# Nanobody substitutions against a Leptospira HicB-like antitoxin

The target is a Leptospira protein containing a HicB-like antitoxin domain, of the kind found in toxin-antitoxin systems. The sequence may cover just one domain.

Target: MKYTVEIVKTNTGFSAHVPDLPGVFTVGDSVKEVETFIQEAIQLHLQGYEEDGLPTPDSKTDVIWIEV

Starting nanobody: QVQLVESGGGSVQAGGSLRLSCAASGQIDSNYVIGWFRQAPGKEREGVAALVIKYDYTYYADSVKGRFTVSLDNAKNTVYLQMNSLKPEDTALYYCAATSQGPPYKLTPRAFDYWGQGTQVTVSA

The two are predicted to dock like this:
Amino acid sequence: MKYTVEIVKTNTGFSAHVPDLPGVFTVGDSVKEVETFIQEAIQLHLQGYEEDGLPTPDSKTDVIWIEV
Amino acid sequence: QVQLVESGGGSVQAGGSLRLSCAASGQIDSNYVIGWFRQAPGKEREGVAALVIKYDYTYYADSVKGRFTVSLDNAKNTVYLQMNSLKPEDTALYYCAATSQGPPYKLTPRAFDYWGQGTQVTVSA
Repeated sequence: MKYTVEIVKTNTGFSAHVPDLPGVFTVGDSVKEVETFIQEAIQLHLQGYEEDGLPTPDSKTDVIWIEV
Repeated sequence: QVQLVESGGGSVQAGGSLRLSCAASGQIDSNYVIGWFRQAPGKEREGVAALVIKYDYTYYADSVKGRFTVSLDNAKNTVYLQMNSLKPEDTALYYCAATSQGPPYKLTPRAFDYWGQGTQVTVSA
């Protein structure tokens, strides 16, 4: 299962969040660090759904490039 | 140990503004994440915003983005939630919460260790 992650450069580093998993986010000093943290955050979030007997959320967000 | 006390709740008409305060015991250091949550009658407690102090970064739930702002006053050891353009659906009991655990960070109740008592916000049409 794959989820789209949005990574944004901030004044203090980088942030990431997951559009299809509201409330799942992280912040860190580099893209690599944020990638590691967001992967862990997703795993923990999905474990919560499993523990509660809930279906995993759909992965509905895709990425396209539009040349302007 | 962190103790949290919310204040500033009240009644307001739609379109109005309120500022909630969350006073913390002791000094909130850079290792803390401060969250604002809310719970409407018959609903689960939901995340509103999370301030990651180390990075001066706040994550907002989509339903409040652009209307709510979190700030920290280190001198007063107090976190604020400025709520503008309030809607009836913002009516809820609002909680301040804190954790020193992270990363990774999550805006979910299970991710937070310390909780305030809550302050009521009521928005009338």

The site spans the target's strands around Phe25 and Val27, neighbouring loops, and a helix carrying Phe37, Glu40 and Ala41. The nanobody's CDR2 covers the strands, while CDR3 reaches the helix and forms backbone hydrogen bonds with target Gly23 and Phe25. Numbering is sequential along each chain.

All structures and binding effects here are computed by a model, not measured. Each variant is built on and compared with the reference, the best design so far, initially the starting nanobody.

## Alanine in place of Val52, phenylalanine in place of Tyr55

The predicted effect is strongly negative. In the reference, these CDR2 residues cover target Phe25, Val27 and Gly28. The variant cannot be placed reliably, so poorer packing against the strands is only a possible cause.

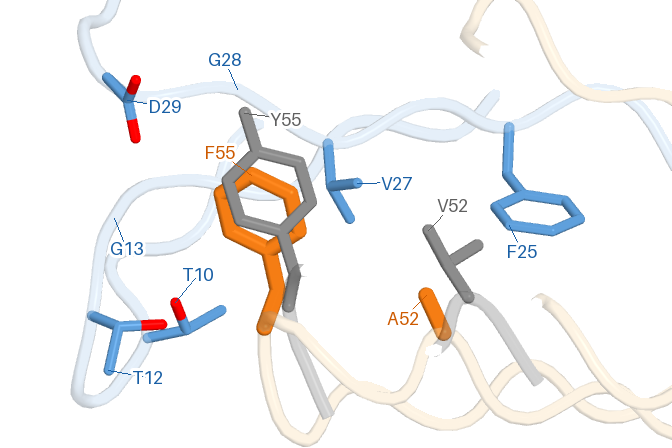
Phenylalanine in place of Tyr55 and alanine in place of Val52 near target Phe25 and Val27, with old side chains gray, new ones orange and target residues blue. Dashes in these pictures mark polar contacts in a single prediction; the discussion ignores those that don't recur across predictions.

## Histidine in place of Pro104, tyrosine in place of Thr108

This variant ranks far better and becomes the reference. In CDR3, His104 keeps proline's contacts with target Glu40 and Ala41, adds Phe37 and Leu44, and hydrogen-bonds to Glu40. Where threonine only grazes target His45, Tyr108 rests against His45 and Gly23 and bonds to the Pro22 backbone.

Nearby, Pro103 gains a backbone bond to target Thr26, and Lys106 meets target His45. Both larger, polar rings plausibly fill unused space, but their contributions cannot be separated.

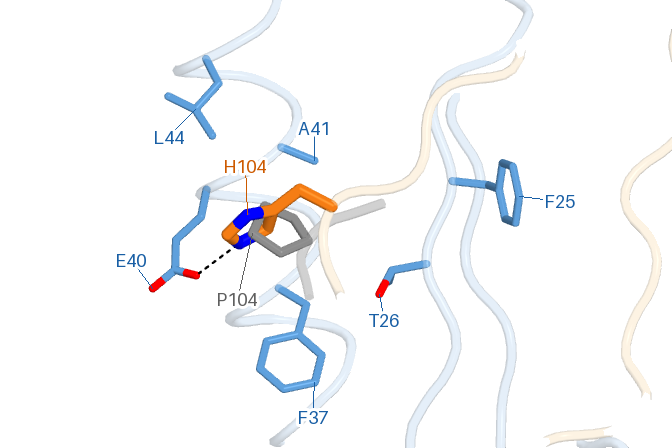
Histidine in place of Pro104, with target Phe37, Glu40 and Leu44.

## Arginine in place of Tyr59, valine in place of Tyr105, phenylalanine in place of Lys106

The combination ranks far worse. In CDR2, Arg59 loses tyrosine's packing and hydrogen bond at target Gly23. In CDR3, the shorter Val105 holds target Phe25 but not Thr26 or Val27, and Phe106 trades target His45 for Val24. His104 and Tyr108 also lose contacts, suggesting a wider loosening of the loop.

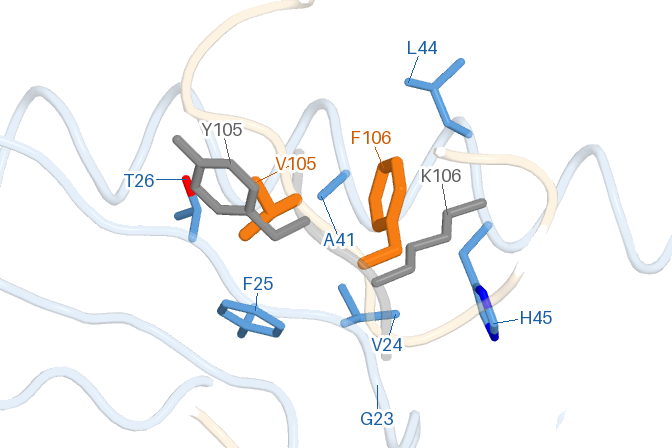
Valine in place of Tyr105 and phenylalanine in place of Lys106, with target Val24 and Phe25.

## Alanine in place of Tyr55, valine in place of Tyr105, histidine in place of Tyr108

Replacing these tyrosines has a large negative predicted effect. Ala55 gives up target Gly28 and Asp29, Val105 again holds only target Phe25, and His108 finds no stable partner. The backbone bonds at 55 and 105 survive, which points to lost side-chain contacts as the likely cost.

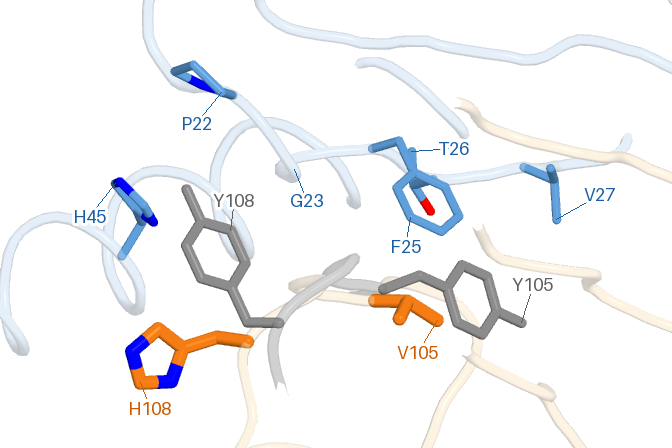
Valine in place of Tyr105 and histidine in place of Tyr108, with target Phe25 and His45.

## Serine in place of Asp29, phenylalanine in place of Lys106, tyrosine in place of Phe112

The predicted effect is positive, and all three substitutions carry forward. Phe106 exchanges lysine's contact with target His45 for Val24 and Ala41, nonpolar partners suited to its ring. Binder positions 29 (CDR1) and 112 (CDR3) have no lasting target contact before or after. Phe106 is thus a plausible contributor, though it is not tested alone.

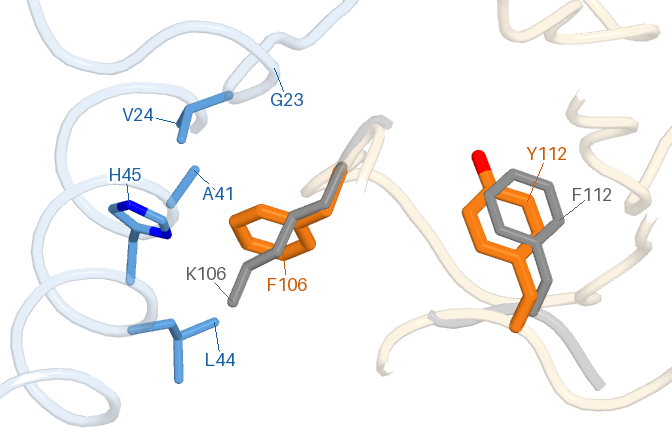
Phenylalanine in place of Lys106 and tyrosine in place of Phe112, with target Val24 and Ala41.

## Aspartate in place of Tyr55, threonine in place of Tyr105

This pair ranks far worse, with no dependable model of the complex. Both reference tyrosines lie against target Val27, and small polar replacements probably cover that hydrophobic surface poorly.

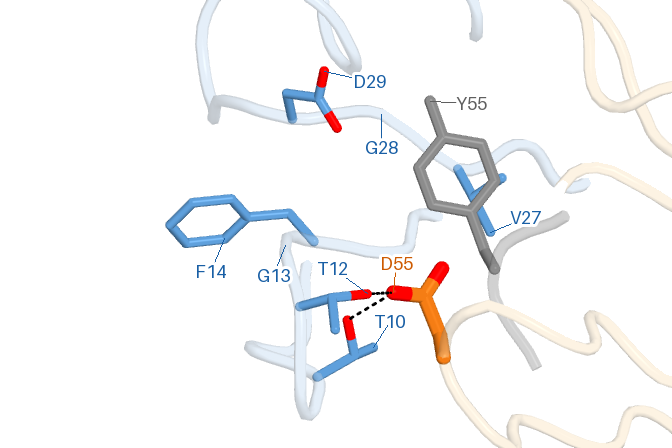
Aspartate in place of Tyr55, with target Thr12, Val27 and Asp29.

## Tyrosine in place of Pro103, leucine in place of Tyr108

The variant ranks worse. Tyr103 reproduces proline's contacts with target Thr26 and Phe37. Leu108 still touches target His45 but leaves Gly23 and, lacking a hydroxyl, forfeits hydrogen bonds to Pro22 and His45. These losses may outweigh a new contact between Phe106 and target Leu44.

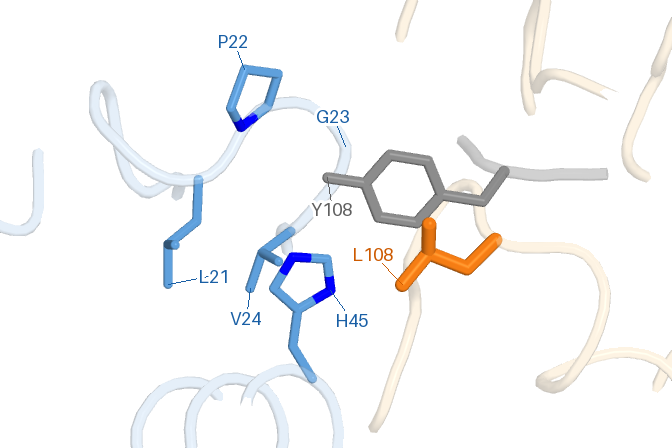
Leucine in place of Tyr108, with target Pro22, Gly23 and His45.

## Tyrosine in place of His104, tryptophan in place of Tyr108

Here the predicted effect is negative. Tyr104 covers the same helix residues as histidine, without the hydrogen bond to target Glu40. Trp108 lies against target Val24 and His45, losing Gly23 and the Pro22 bond. Aromatic bulk apparently does not make up for the combined losses.

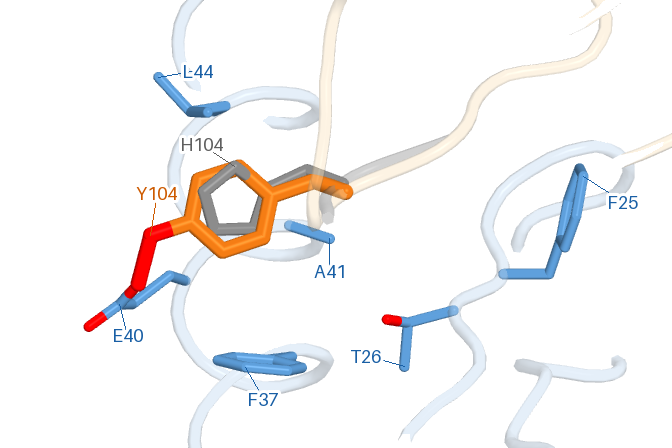
Tyrosine in place of His104, with target Phe37, Glu40 and Leu44.

## Lysine in place of Ser100, tyrosine in place of Arg110

This CDR3 pair ranks better and joins the reference. Neither residue at 100 engages the target steadily. Tyr110 gives up arginine's salt bridge to target Asp52 and only brushes His45, while Tyr108 gains packing against target Pro22. The contacts do not clearly explain the improvement.

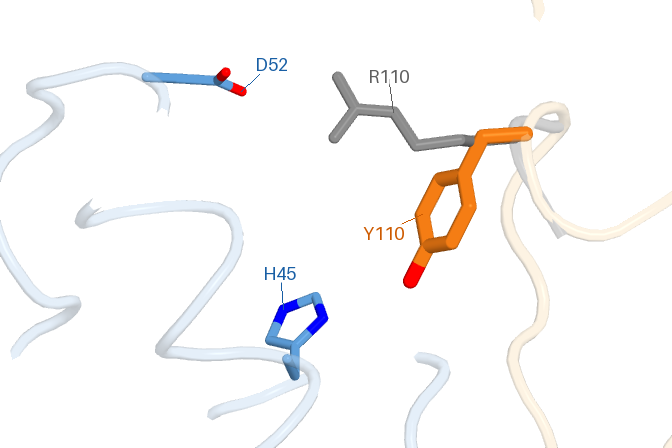
Tyrosine in place of Arg110, with target His45 and Asp52.

## Phenylalanine in place of Tyr59, arginine in place of His104

The predicted effect is sharply negative. Phe59 preserves the ring contacts but has no hydroxyl to bond with target Gly23. Arg104 forms a salt bridge with target Glu40 yet loses Phe37 and Leu44, and both Val52 and Tyr105 slip off target Val27. Charge pairing seems insufficient compensation.

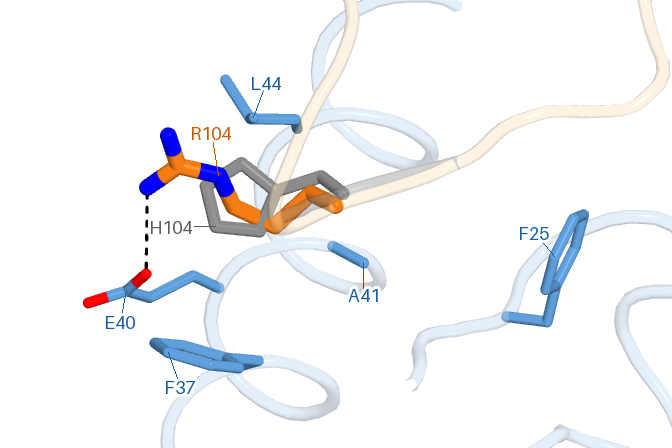
Arginine in place of His104, with target Phe37 and Glu40.

## Glycine in place of Pro103, tyrosine in place of His104

The ranking is essentially unchanged, and the reference stays. Gly103 keeps the backbone bond to target Thr26 but loses Phe37. Tyr104 retains the helix packing without bonding to target Glu40. That bond may be dispensable, although a new one from Tyr55 to target Asp29 could be compensating.

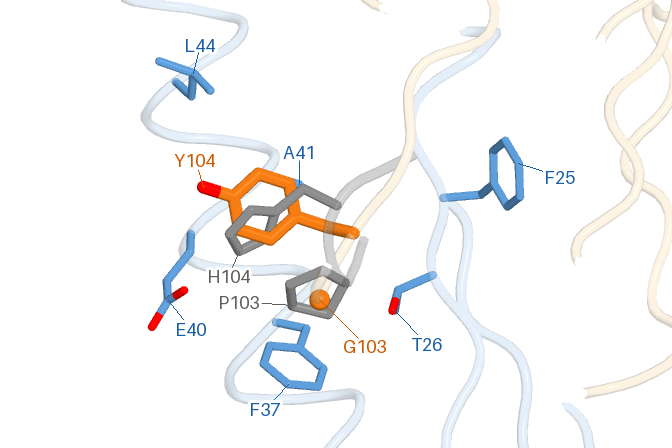
Tyrosine in place of His104 and glycine in place of Pro103, with target Thr26, Phe37 and Glu40.

## Serine in place of Tyr59, asparagine in place of His104, phenylalanine in place of Tyr105

Together these rank far worse. Ser59 keeps only target Phe25, and Asn104 only target Ala41, as might be expected of shorter side chains. Phe105, despite retaining a ring, loses the backbone bond to target Phe25 and merely skims the surface.

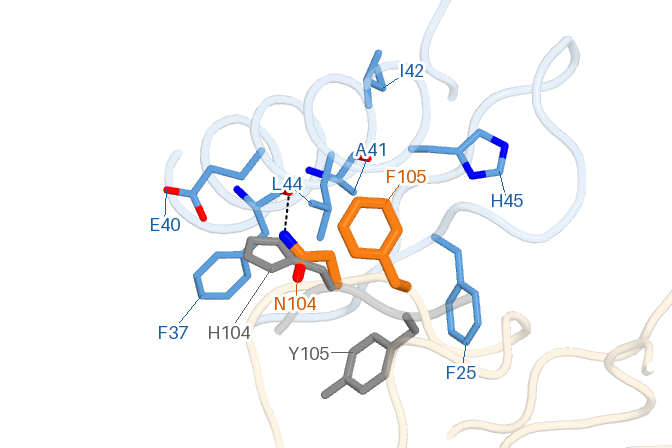
Phenylalanine in place of Tyr105 and asparagine in place of His104, with target Phe25 and Ala41.

## Glutamine in place of Tyr105, arginine in place of Phe106, phenylalanine in place of Tyr110

A strongly negative effect is predicted. Gln105 stays bonded to target Phe25 but loses Thr26 and Val27. Arg106 moves from target Val24 and Ala41 to Leu44 and His45, and Phe110 makes no persistent contact. His104 also loses part of its hold on the helix, so the rings at 105 and 106 may help seat the loop.

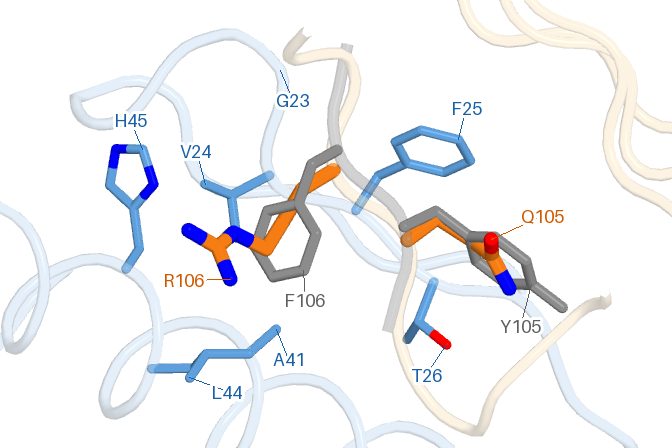
Glutamine in place of Tyr105 and arginine in place of Phe106, with target Phe25, Leu44 and His45.

## Phenylalanine in place of Tyr57, proline in place of His104, threonine in place of Tyr108

This variant ranks far worse. In CDR2, Phe57 matches tyrosine's contacts with target Thr10, Ser15, Phe25 and Val27. The CDR3 reversions look more costly: Pro104 reaches only target Ala41, Thr108 scarcely meets target His45, and Pro103 loses its bond to target Thr26.

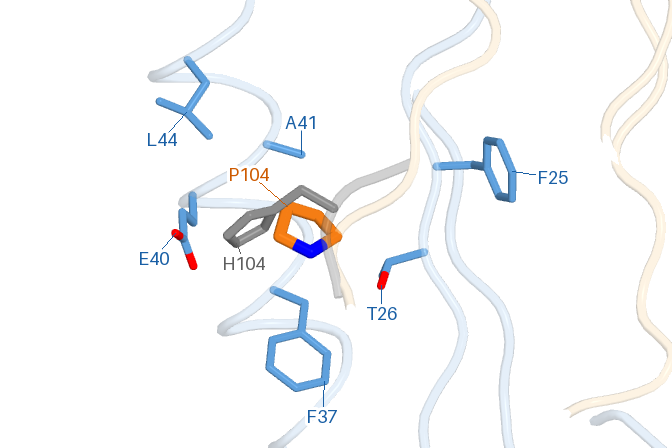
Proline in place of His104, with target Phe37, Glu40 and Ala41.

## Phenylalanine in place of Tyr57, alanine in place of Pro103, threonine in place of Tyr108

The predicted effect is again large and negative. Phe57 and Ala103 preserve their predecessors' contacts, whereas Thr108 lets go of target Pro22, Gly23 and His45. With His104 still present, this suggests that Tyr108 matters in its own right, though the variant does not isolate it.

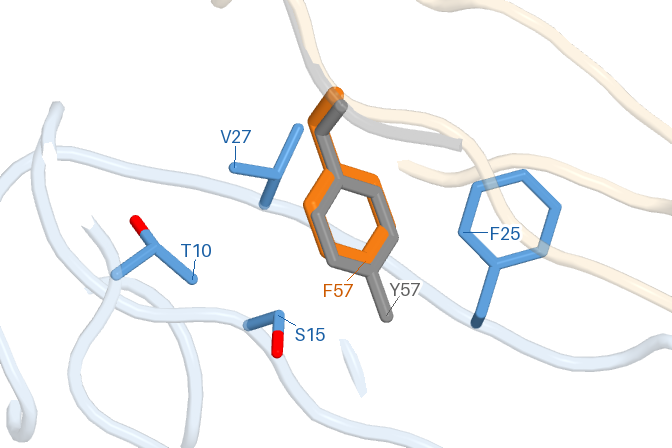
Phenylalanine in place of Tyr57, with target Thr10, Ser15, Phe25 and Val27.

## Leucine in place of Ala50, methionine in place of Tyr55, glutamate in place of Tyr57

These CDR2 substitutions rank far worse and leave the binding orientation uncertain. The original residues cover target Phe25 and Val27 between them. Leucine might crowd that nonpolar patch, and glutamate would bring a charge to it.

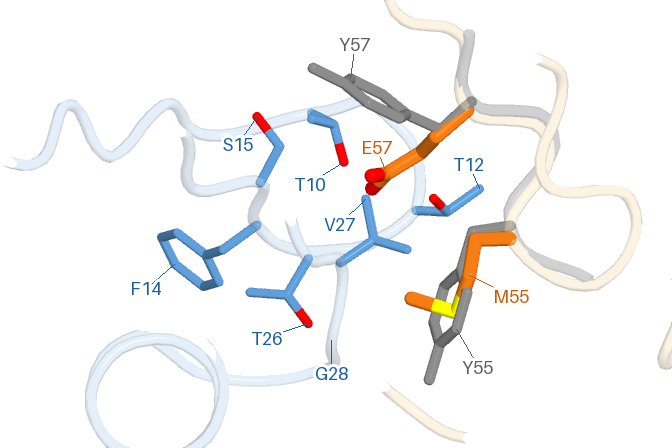
Glutamate in place of Tyr57 and methionine in place of Tyr55, overlaid on the reference pose, with target Ser15 and Val27.

## Isoleucine in place of Tyr57, valine in place of Phe106, serine in place of Tyr108

The result ranks far worse and has no reliable placement. The reference rings reach the target's strands, Gly23 loop and helix, so smaller side chains presumably thin the packing in several places at once.

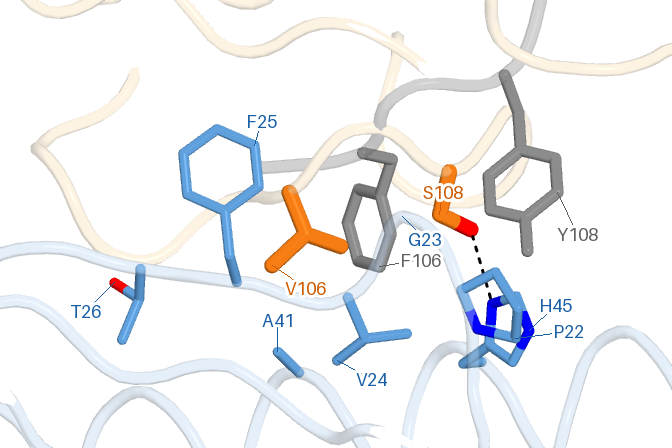
Valine in place of Phe106 and serine in place of Tyr108, with target Pro22, Val24 and His45.

## Proline in place of Tyr105, leucine in place of Phe106

The predicted effect is heavily negative, and the modelled complex is too uncertain to interpret. Proline lacks an amide hydrogen and could disrupt the backbone pairing with target Phe25. Leucine may also fit target Val24 and Ala41 less well than a ring.

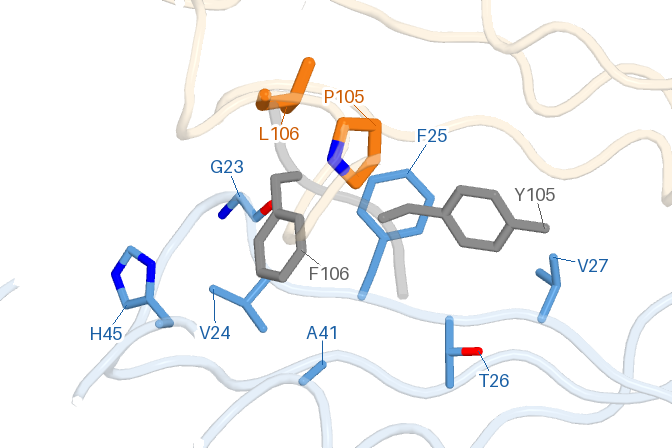
Proline in place of Tyr105 and leucine in place of Phe106, overlaid on the reference pose, with target Val24 and Phe25.

## Proline in place of His104, lysine in place of Phe106

Restoring these starting residues ranks far worse. Pro104 retains only target Ala41, Lys106 abandons target Val24 and Ala41 for glancing contacts, and Pro103 loses its bond to target Thr26. Reduced coverage of the helix is a likely cause.

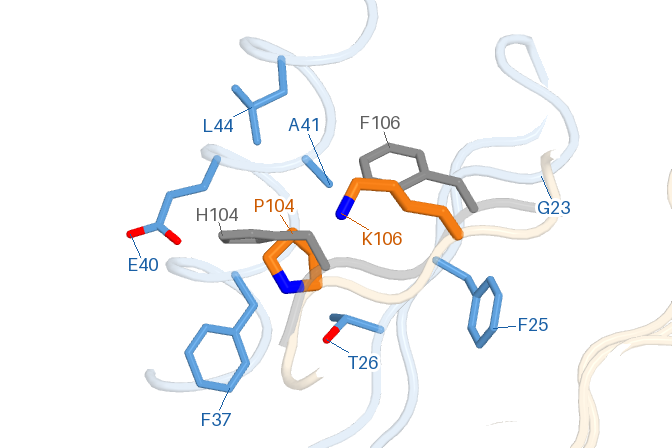
Proline in place of His104 and lysine in place of Phe106, with target Phe25, Phe37 and Ala41.

## The final design and what the predictions favor

The best design carries Ser29, Lys100, His104, Phe106, Tyr108, Tyr110 and Tyr112. It ranks far better than the start, and its interface is predicted with confidence.

Final nanobody: QVQLVESGGGSVQAGGSLRLSCAASGQISSNYVIGWFRQAPGKEREGVAALVIKYDYTYYADSVKGRFTVSLDNAKNTVYLQMNSLKPEDTALYYCAATKQGPHYFLYPYAYDYWGQGTQVTVSA

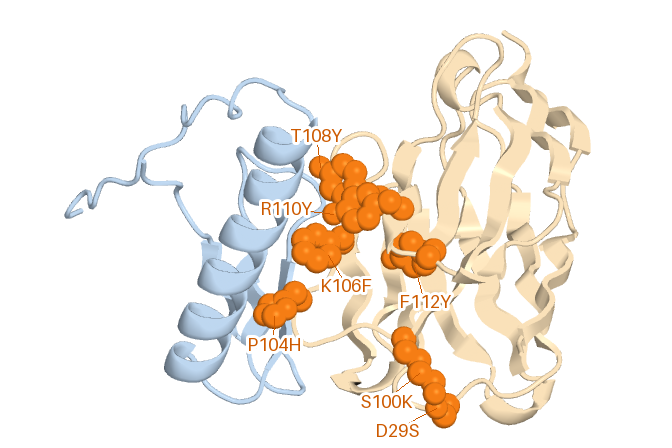
The whole final complex, with the target pale blue, the nanobody pale orange and side chains that differ from the start as orange spheres.

Every variant combines substitutions, so preferences at single positions are inferred. In CDR2, the predictions favor keeping compact Ala50 and Val52 and the tyrosines at 55, 57 and 59 over target Phe25 and Val27, with Tyr59 bonding to target Gly23.

In CDR3, they favor Tyr105 and Leu107 pairing with the target backbone, a ring such as histidine at 104 across the helix, and phenylalanine at 106 against target Val24 and Ala41. At 108 they favor tyrosine, which both lies against target His45 and bonds to Pro22. Position 103 appears more tolerant.

The predictions argue against exchanging these interface rings for small or charged side chains, placing proline at 104 or 105, and giving up the hydrogen bonds of Tyr59 and Tyr108.